Substitutions in a minibinder against a thioredoxin-like fold protein

The target is a thioredoxin-like fold domain-containing protein from Epsilonproteobacteria.

Target sequence: MYDACHPLKEGEILNGSHPEWPLFVLYIYGSKLECLKISKRIMCTLKHLPLRIKVFYNHDTLKAIDEGCGKDPCIKMNGKILFEGLIQAEEIKEIFEKLLKEKNE

Starting binder sequence: QIEIKPLRKTEEELLEIIKDLLEEFEIESSEKKETRLVRAIIYSFYRGERTGESDEELFEEFVDFVMRIFDNKDREKAEELVFRFIILVNN

Backbone model:
């Protein structure tokens, strides 16, 4: 049985059955479609890493501009832009592997 | 019947176009509001170019930006400003 990927919903916690794993809370700015695309990519890429993900969405372009976003989609964590644009899975993985390394130090 | 070509203008060029149009349409403005509008437009151009968003969808989005940023309740005025903007930017 293949483990199908899906966009994360608000209220859902990726890998939530592992409360010992670090939690990353992401604010995802962008159009509904772009947010679903990057969210699915995030879920699919990160489900096998020892981490948890919780997401919040905002589809208001003017709010995104106010938050300093320059590209749709825009992902913020801890008040800072983590990355922007529909970046590839490999880049997402590298970003979170680096974050995990920083957490373990 | 609107055609929106790929964006070839810089943020600075777009700011100049927007400043001129806001003056022509007698819309009270500030540099902060103008910058906010131009950055929202660039943001949506980028997304539309990558996703193939229709020209009509982009037009409507730009109209909404103008109305919200400048608290402009005259939709026809905002539509005319955006139409003029697109013509100038396409050139």
């Amino acid at each position: 049985m293949y483990d199908a990927c899906h966009p994360l919903k608000e209220g859902e916690i990726l890998n939530g059955s592992h409360p010992e794993w670090p939690l990353f809370v992401l604010y995802i700015y962008g159009s509904k479609l772009e947010c679903l695309k990057i969210s699915k990519r995030i879920m699919c890429t990160l489900k096998h890493l020892p981490l948890r993900i919780k997401v919040f969405y905002n589809h208001d372009t003017l709010k995104a501009i106010d938050e300093g976003c320059g590209k749709d989609p825009c992902i913020k964590m801890n008040g800072k832009i983590l990355f922007e644009g529909l970046i590839q899975a490999e880049e997402i993985k590298e970003i979170f592997e680096k974050l995990l390394k920083e957490k373990n130090e | 019947q609107i055609e929106i070509k790929p964006l070839r203008k810089t943020e600075e060029e777009l700011l100049e176009i927007i400043k001129d149009l806001l003056e022509e349409f007698e819309i009270e403005s500030s540099e902060k509001k103008e910058t906010r509008l131009v950055r929202a437009i660039i943001y949506s151009f980028y997304r539309g170019e990558r996703t193939g968003e229709s020209d009509e969808e982009l037009f409507e989005e730009f109209v909404d930006f103008v109305m919200r940023i400048f608290d402009n309740k005259d939709r026809e005025k905002a539509e005319e400003l955006v139409f003029r903007f697109i013509i100038l930017v396409n050139n």

All structures and outcomes here are computed by a structure prediction model, and real binding may differ.

The first mutant, K9→Q + F65→L, is less likely to bind than the starting design, by the model. Binder position 9 lies in a loop and makes no lasting target contact with either side chain. In helix 3, F65 rests against target T61 and L62, whereas the smaller leucine reaches only L62.

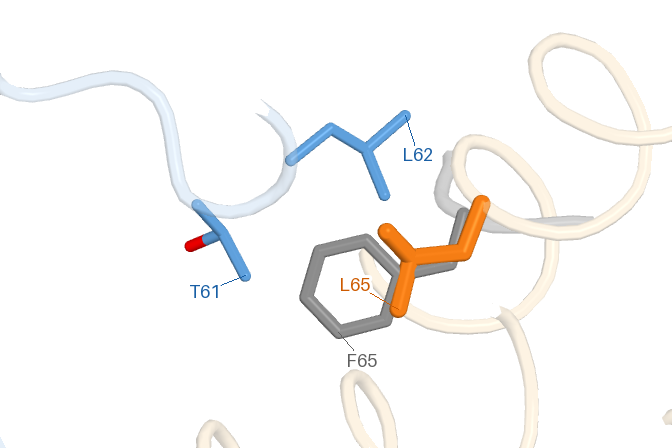
The F65→L substitution beside target T61 and L62, with the old side chain in gray, the new one in orange and target residues in blue. These views use one predicted model apiece and draw its polar contacts as dashes; some don't hold up in repeat predictions, and the text doesn't count them.

S44→H, in helix 2, makes binding far less likely in the model. The serine only grazes target T61, and the histidine forms a hydrogen bond to it. Although binder R47 gains contact with target S31, it loses its salt bridge to target D72, and binder R36 leaves target L62. The larger side chain may disturb the seating of the helix.

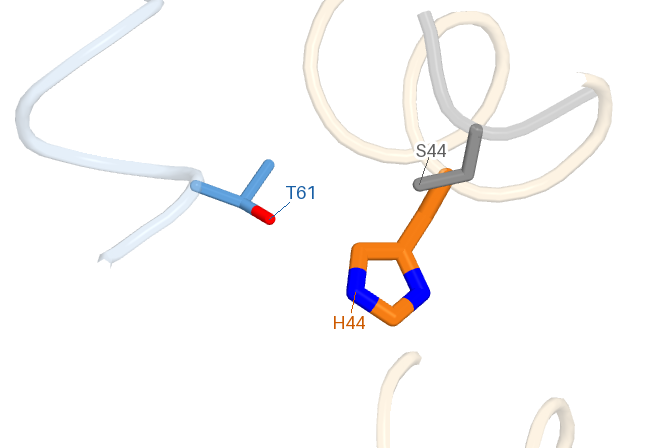
S44→H with target T61.

F65→L alone lowers the predicted likelihood of binding. The leucine again keeps target L62 and gives up T61, suggesting that the broad phenyl ring covers this patch better. This substitution is enough to account for the decline seen alongside K9→Q.

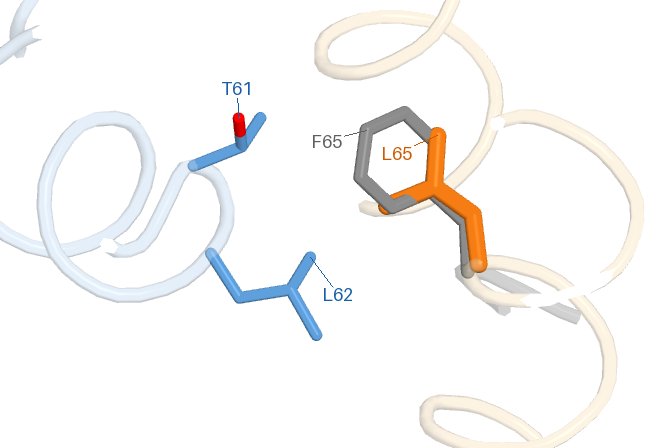
F65→L with target T61 and L62.

With E3→V + F45→Y, the binder is more likely to bind, by the model. Neither position 3, in a loop, nor position 45, in helix 2, holds a steady contact with the target before or after. The contacts therefore do not explain the gain, and neither substitution can be credited separately. Both are carried forward in the running best.

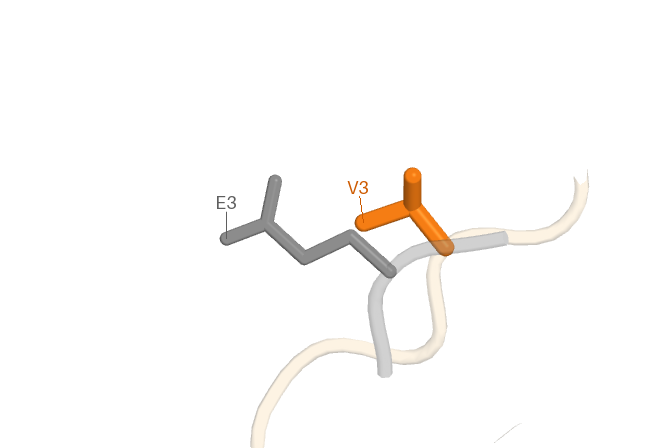
E3→V, with no target residue near enough to be drawn.

R39→K leaves the modelled chance of binding about the same. Both side chains lie against target I65 from helix 2, probably through the aliphatic stem that arginine and lysine share. The running best keeps R39.

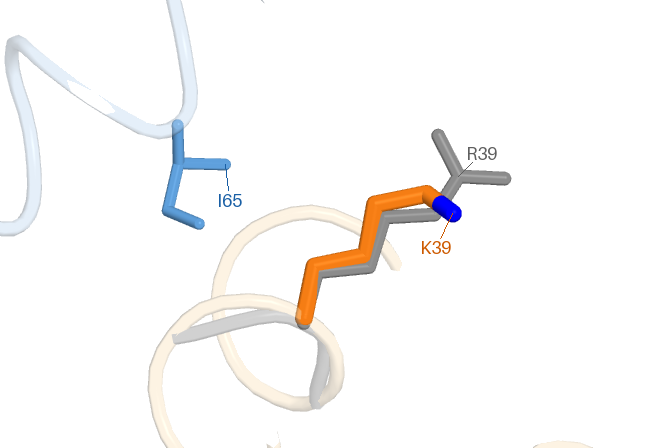
R39→K with target I65.

The I69→W mutant is far less likely to bind, according to the model. The isoleucine in helix 3 contacts target L62, but with tryptophan the model cannot place the binder reliably. The bulky indole may not fit here, although no dependable structure is available to confirm this.

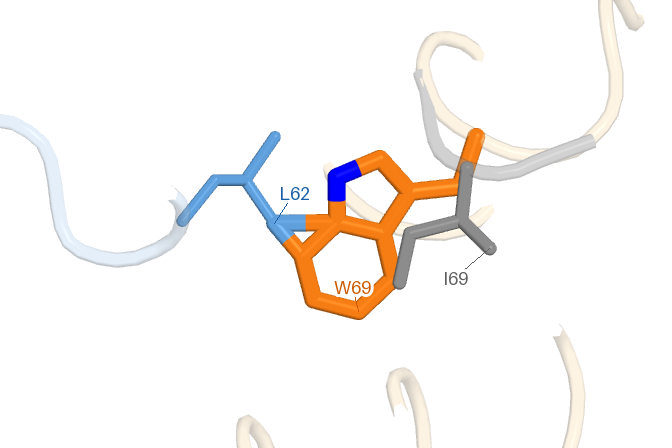
I69→W with target L62.

For Y43→F + V89→T, the predicted likelihood of binding is essentially unchanged. From helix 2, the phenylalanine covers the same target surface as the tyrosine: T61, A64, I65, C69, G70, K71 and D72. The ring thus appears to matter more than its hydroxyl. Position 89, in helix 4, stays off the interface. Binder Y46 and R47 pick up contacts with target K71 and E34, respectively, without a net benefit, and the pair is not retained.

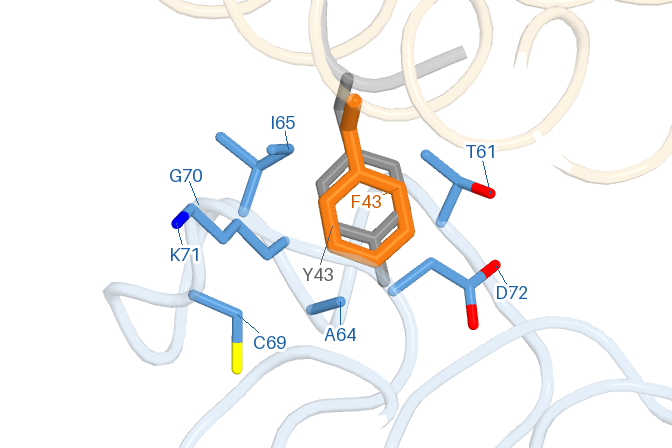
Y43→F with target T61, A64, I65, C69, G70, K71 and D72.

The model rates S44→G as far less likely to bind. Glycine gives up the light contact with target T61. Binder Y46 reaches target K71 and binder R47 hydrogen-bonds to T61, but binder Y43 loses target C69, and target D72 loses both its salt bridge with R47 and its backbone hydrogen bond with binder R50. Since histidine also fares badly, serine may suit a tight space while supporting the helix better than flexible glycine.

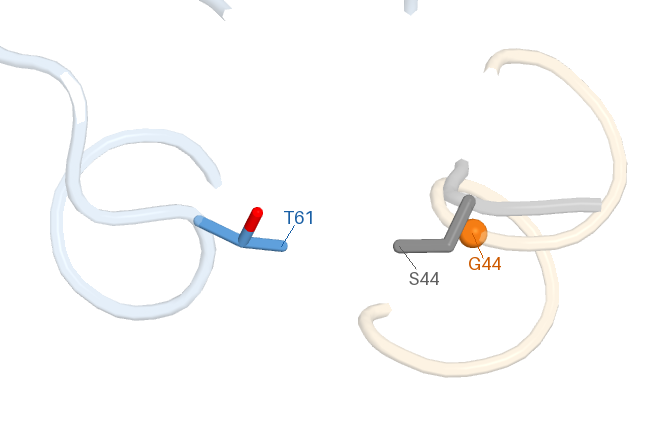
S44→G with target T61.

R68→F sharply reduces the modelled likelihood of binding. In helix 3, the arginine both forms a salt bridge with target D60 and leans on target L62, and phenylalanine preserves only the nonpolar contact. The contact of binder Y43 with target C69 and the bridge from binder R47 to target D72 also disappear. A positive charge appears important beside D60.

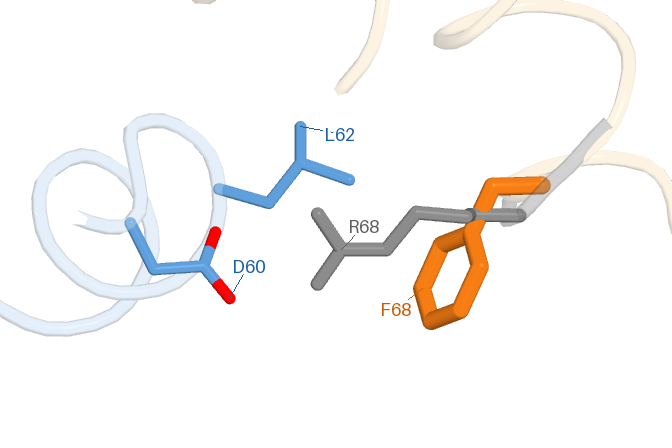
R68→F with target D60 and L62.

Y43→F + E61→K is much less likely to bind, by the model. Binder E61 in helix 3, hydrogen-bonded to target T61 in the starting design, only brushes it in the running best, and lysine makes no steady contact. F43 now misses target A64 and C69. Binder R47 shifts toward target S31 and T61, binder R50 trades its backbone hydrogen bond to target D72 for a salt bridge, and binder T51 leaves target E34. Because Y43→F was tolerated earlier, the charge reversal is the likelier cause.

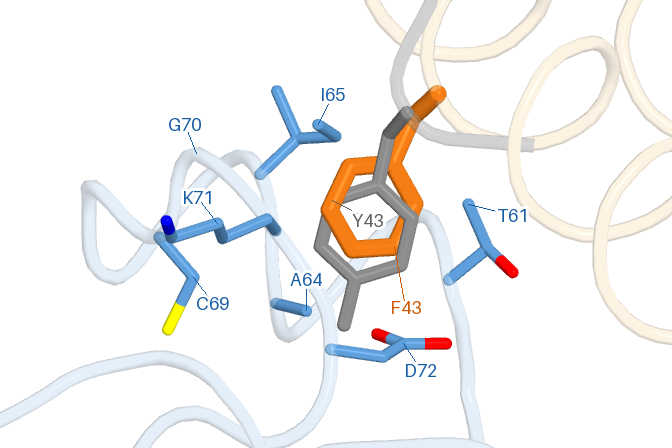
Y43→F with target T61, A64, I65, C69, G70, K71 and D72.

Binding becomes far less likely in the model with R36→M + Y43→A, both in helix 2. Methionine touches target I65 and D66 but lacks the arginine's salt bridge to D66 and its contact with L62. Alanine reduces the broad footprint of Y43 to a faint contact with target T61. Binder R47 turns from target D72 to T61, and binder R50 loses its hydrogen bond to the D72 backbone. Either substitution could account for the decline.

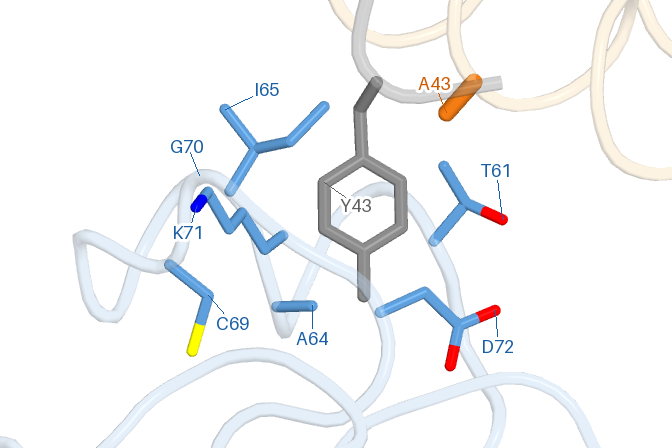
Y43→A with target T61, A64, I65, C69, G70, K71 and D72.

A40→G + F65→Y also yields a large drop in the predicted chance of binding. Binder A40 in helix 2 lightly meets target T61, L62 and I65, and glycine loses L62. The tyrosine retains the contacts of F65 and adds a hydrogen bond to T61, as does binder R47. These contacts do not readily explain so large a loss. Glycine may loosen the helix, or the hydroxyl may be costly to bury.

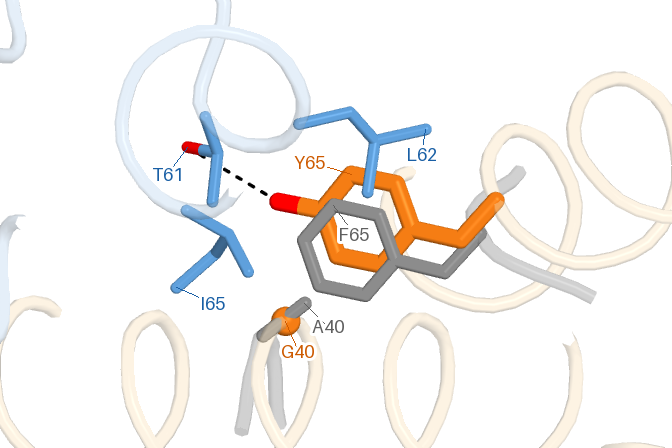
F65→Y and A40→G with target T61, L62 and I65.

The R50→N + T51→Y mutant, altered in helix 2, is less likely to bind, by the model. The short, neutral asparagine loses the arginine's salt bridge to target E34 and its hydrogen bond to the target D72 backbone. Tyrosine keeps the threonine's contact with E34, extends to target D72 and L86, and supplies its own bond to the D72 backbone. Binder Y46 also meets target K71, but these additions apparently fall short of replacing the arginine.

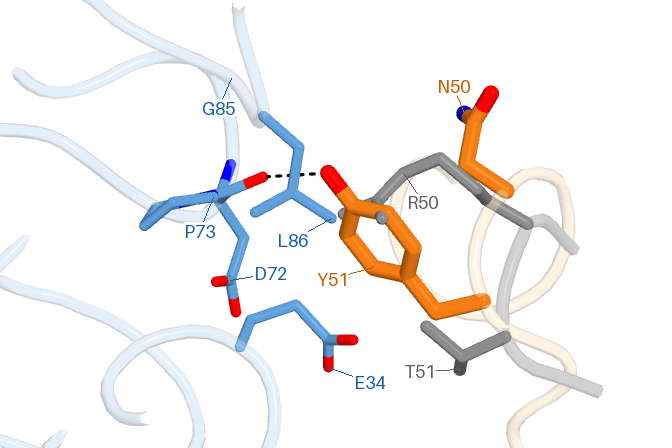
T51→Y and R50→N with target E34, D72, P73, G85 and L86.

With R50→Y + E61→D, the model considers binding far less likely. Tyrosine makes neither of the arginine's polar interactions with target E34 and D72, and the shorter aspartate no longer reaches target T61. Binder Y43 loses target A64, while binder R47 bonds to T61. Loss of the arginine is a plausible cause, but E61→D may contribute.

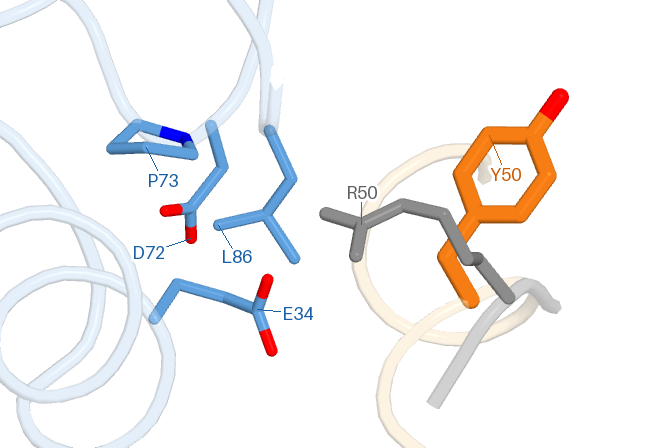
R50→Y with target E34, D72, P73 and L86.

On its own, R50→N is far less likely to bind in the model. The asparagine merely skims target E34 and K37, and binder R47 again bonds to target T61. This result supports a need for a long, positively charged side chain at position 50. The milder decline of R50→N + T51→Y suggests that Y51 partly compensates, perhaps by restoring the bond to the target D72 backbone.

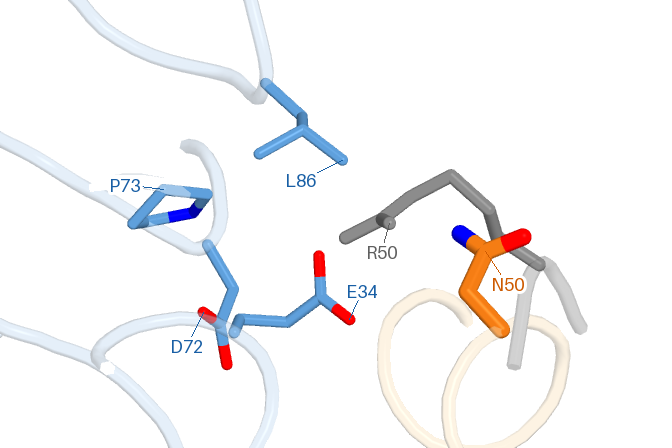
R50→N with target E34, D72, P73 and L86.

I69→T raises the likelihood of binding, by the model. The threonine only grazes target L62, where isoleucine makes fuller contact, and binder R47 gains contact with target E34. Together with the tryptophan result, this suggests that less bulk at position 69 lets the binder settle more favorably. The substitution is carried forward into the running best.

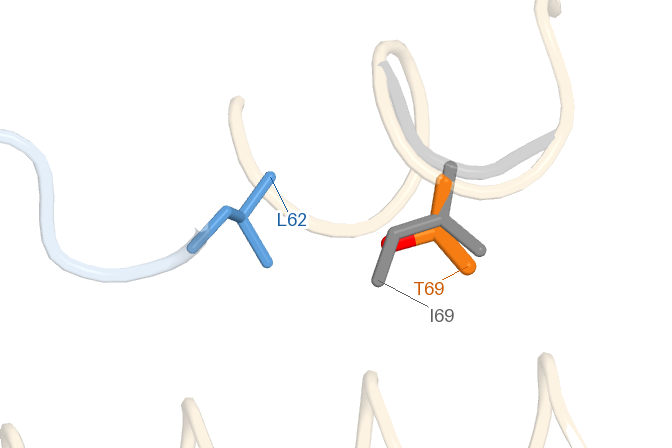
I69→T with target L62.

R39→K + E61→K leaves the binder far less likely to bind, according to the model. K39 keeps the contact with target I65, and neither residue at binder position 61 steadily touches the target. Binder Y43 loses target C69 and hydrogen-bonds to target D72, binder R47 swaps target E34 for a bond to T61, and binder R50 exchanges its D72 backbone bond for a salt bridge. As R39→K was neutral earlier, E61→K is again the likelier cause, possibly because its charge repels the binder's own arginines.

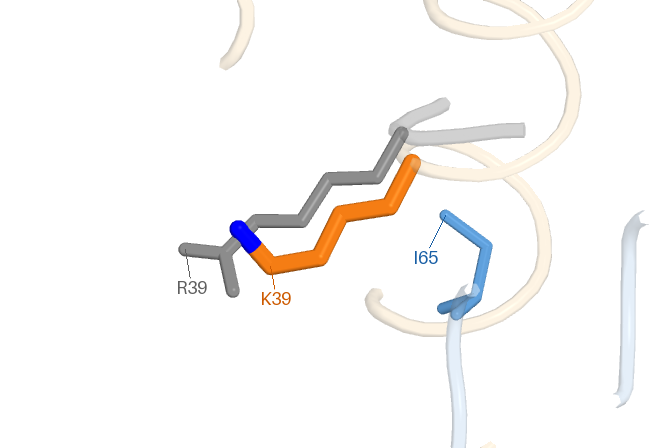
R39→K with target I65.

The best design overall carries E3→V + F45→Y + I69→T. By the model it is more likely to bind than the starting design, and its interface is predicted with confidence.

Final binder sequence: QIVIKPLRKTEEELLEIIKDLLEEFEIESSEKKETRLVRAIIYSYYRGERTGESDEELFEEFVDFVMRTFDNKDREKAEELVFRFIILVNN

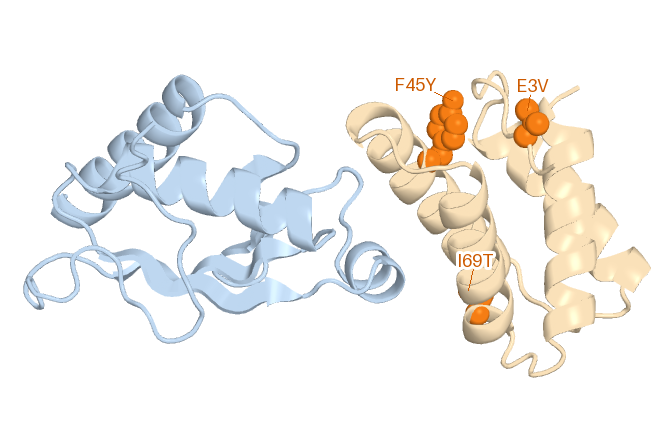
The final complex, with the target in pale blue, the binder in pale orange and side chains that differ from the start as orange spheres.

The predictions favor a binder that presents aromatic rings and arginines from helices 2 and 3. Tyrosine or phenylalanine at binder position 43 covers the target surface from T61 to D72, phenylalanine at 65 spans target T61 and L62, and arginine or lysine at 39 lies against target I65. Binder R50 pairs with target E34 and the D72 backbone, and binder R68 with target D60. The salt bridges from binder R36 to target D66 and from binder R47 to target D72 also belong to the favored interface, though neither position was tested alone.

Around these contacts, the predictions favor serine at binder position 44 and threonine at 69. They disfavor histidine or glycine at 44, leucine at 65, tryptophan at 69, and the neutral replacements tried at 50 and 68. On evidence from paired substitutions only, they also favor keeping A40 and E61 and avoiding alanine at 43 and tyrosine at 65. A new hydrogen bond to target T61 is not in itself a sign of progress, since it appears repeatedly in mutants predicted to be less likely to bind.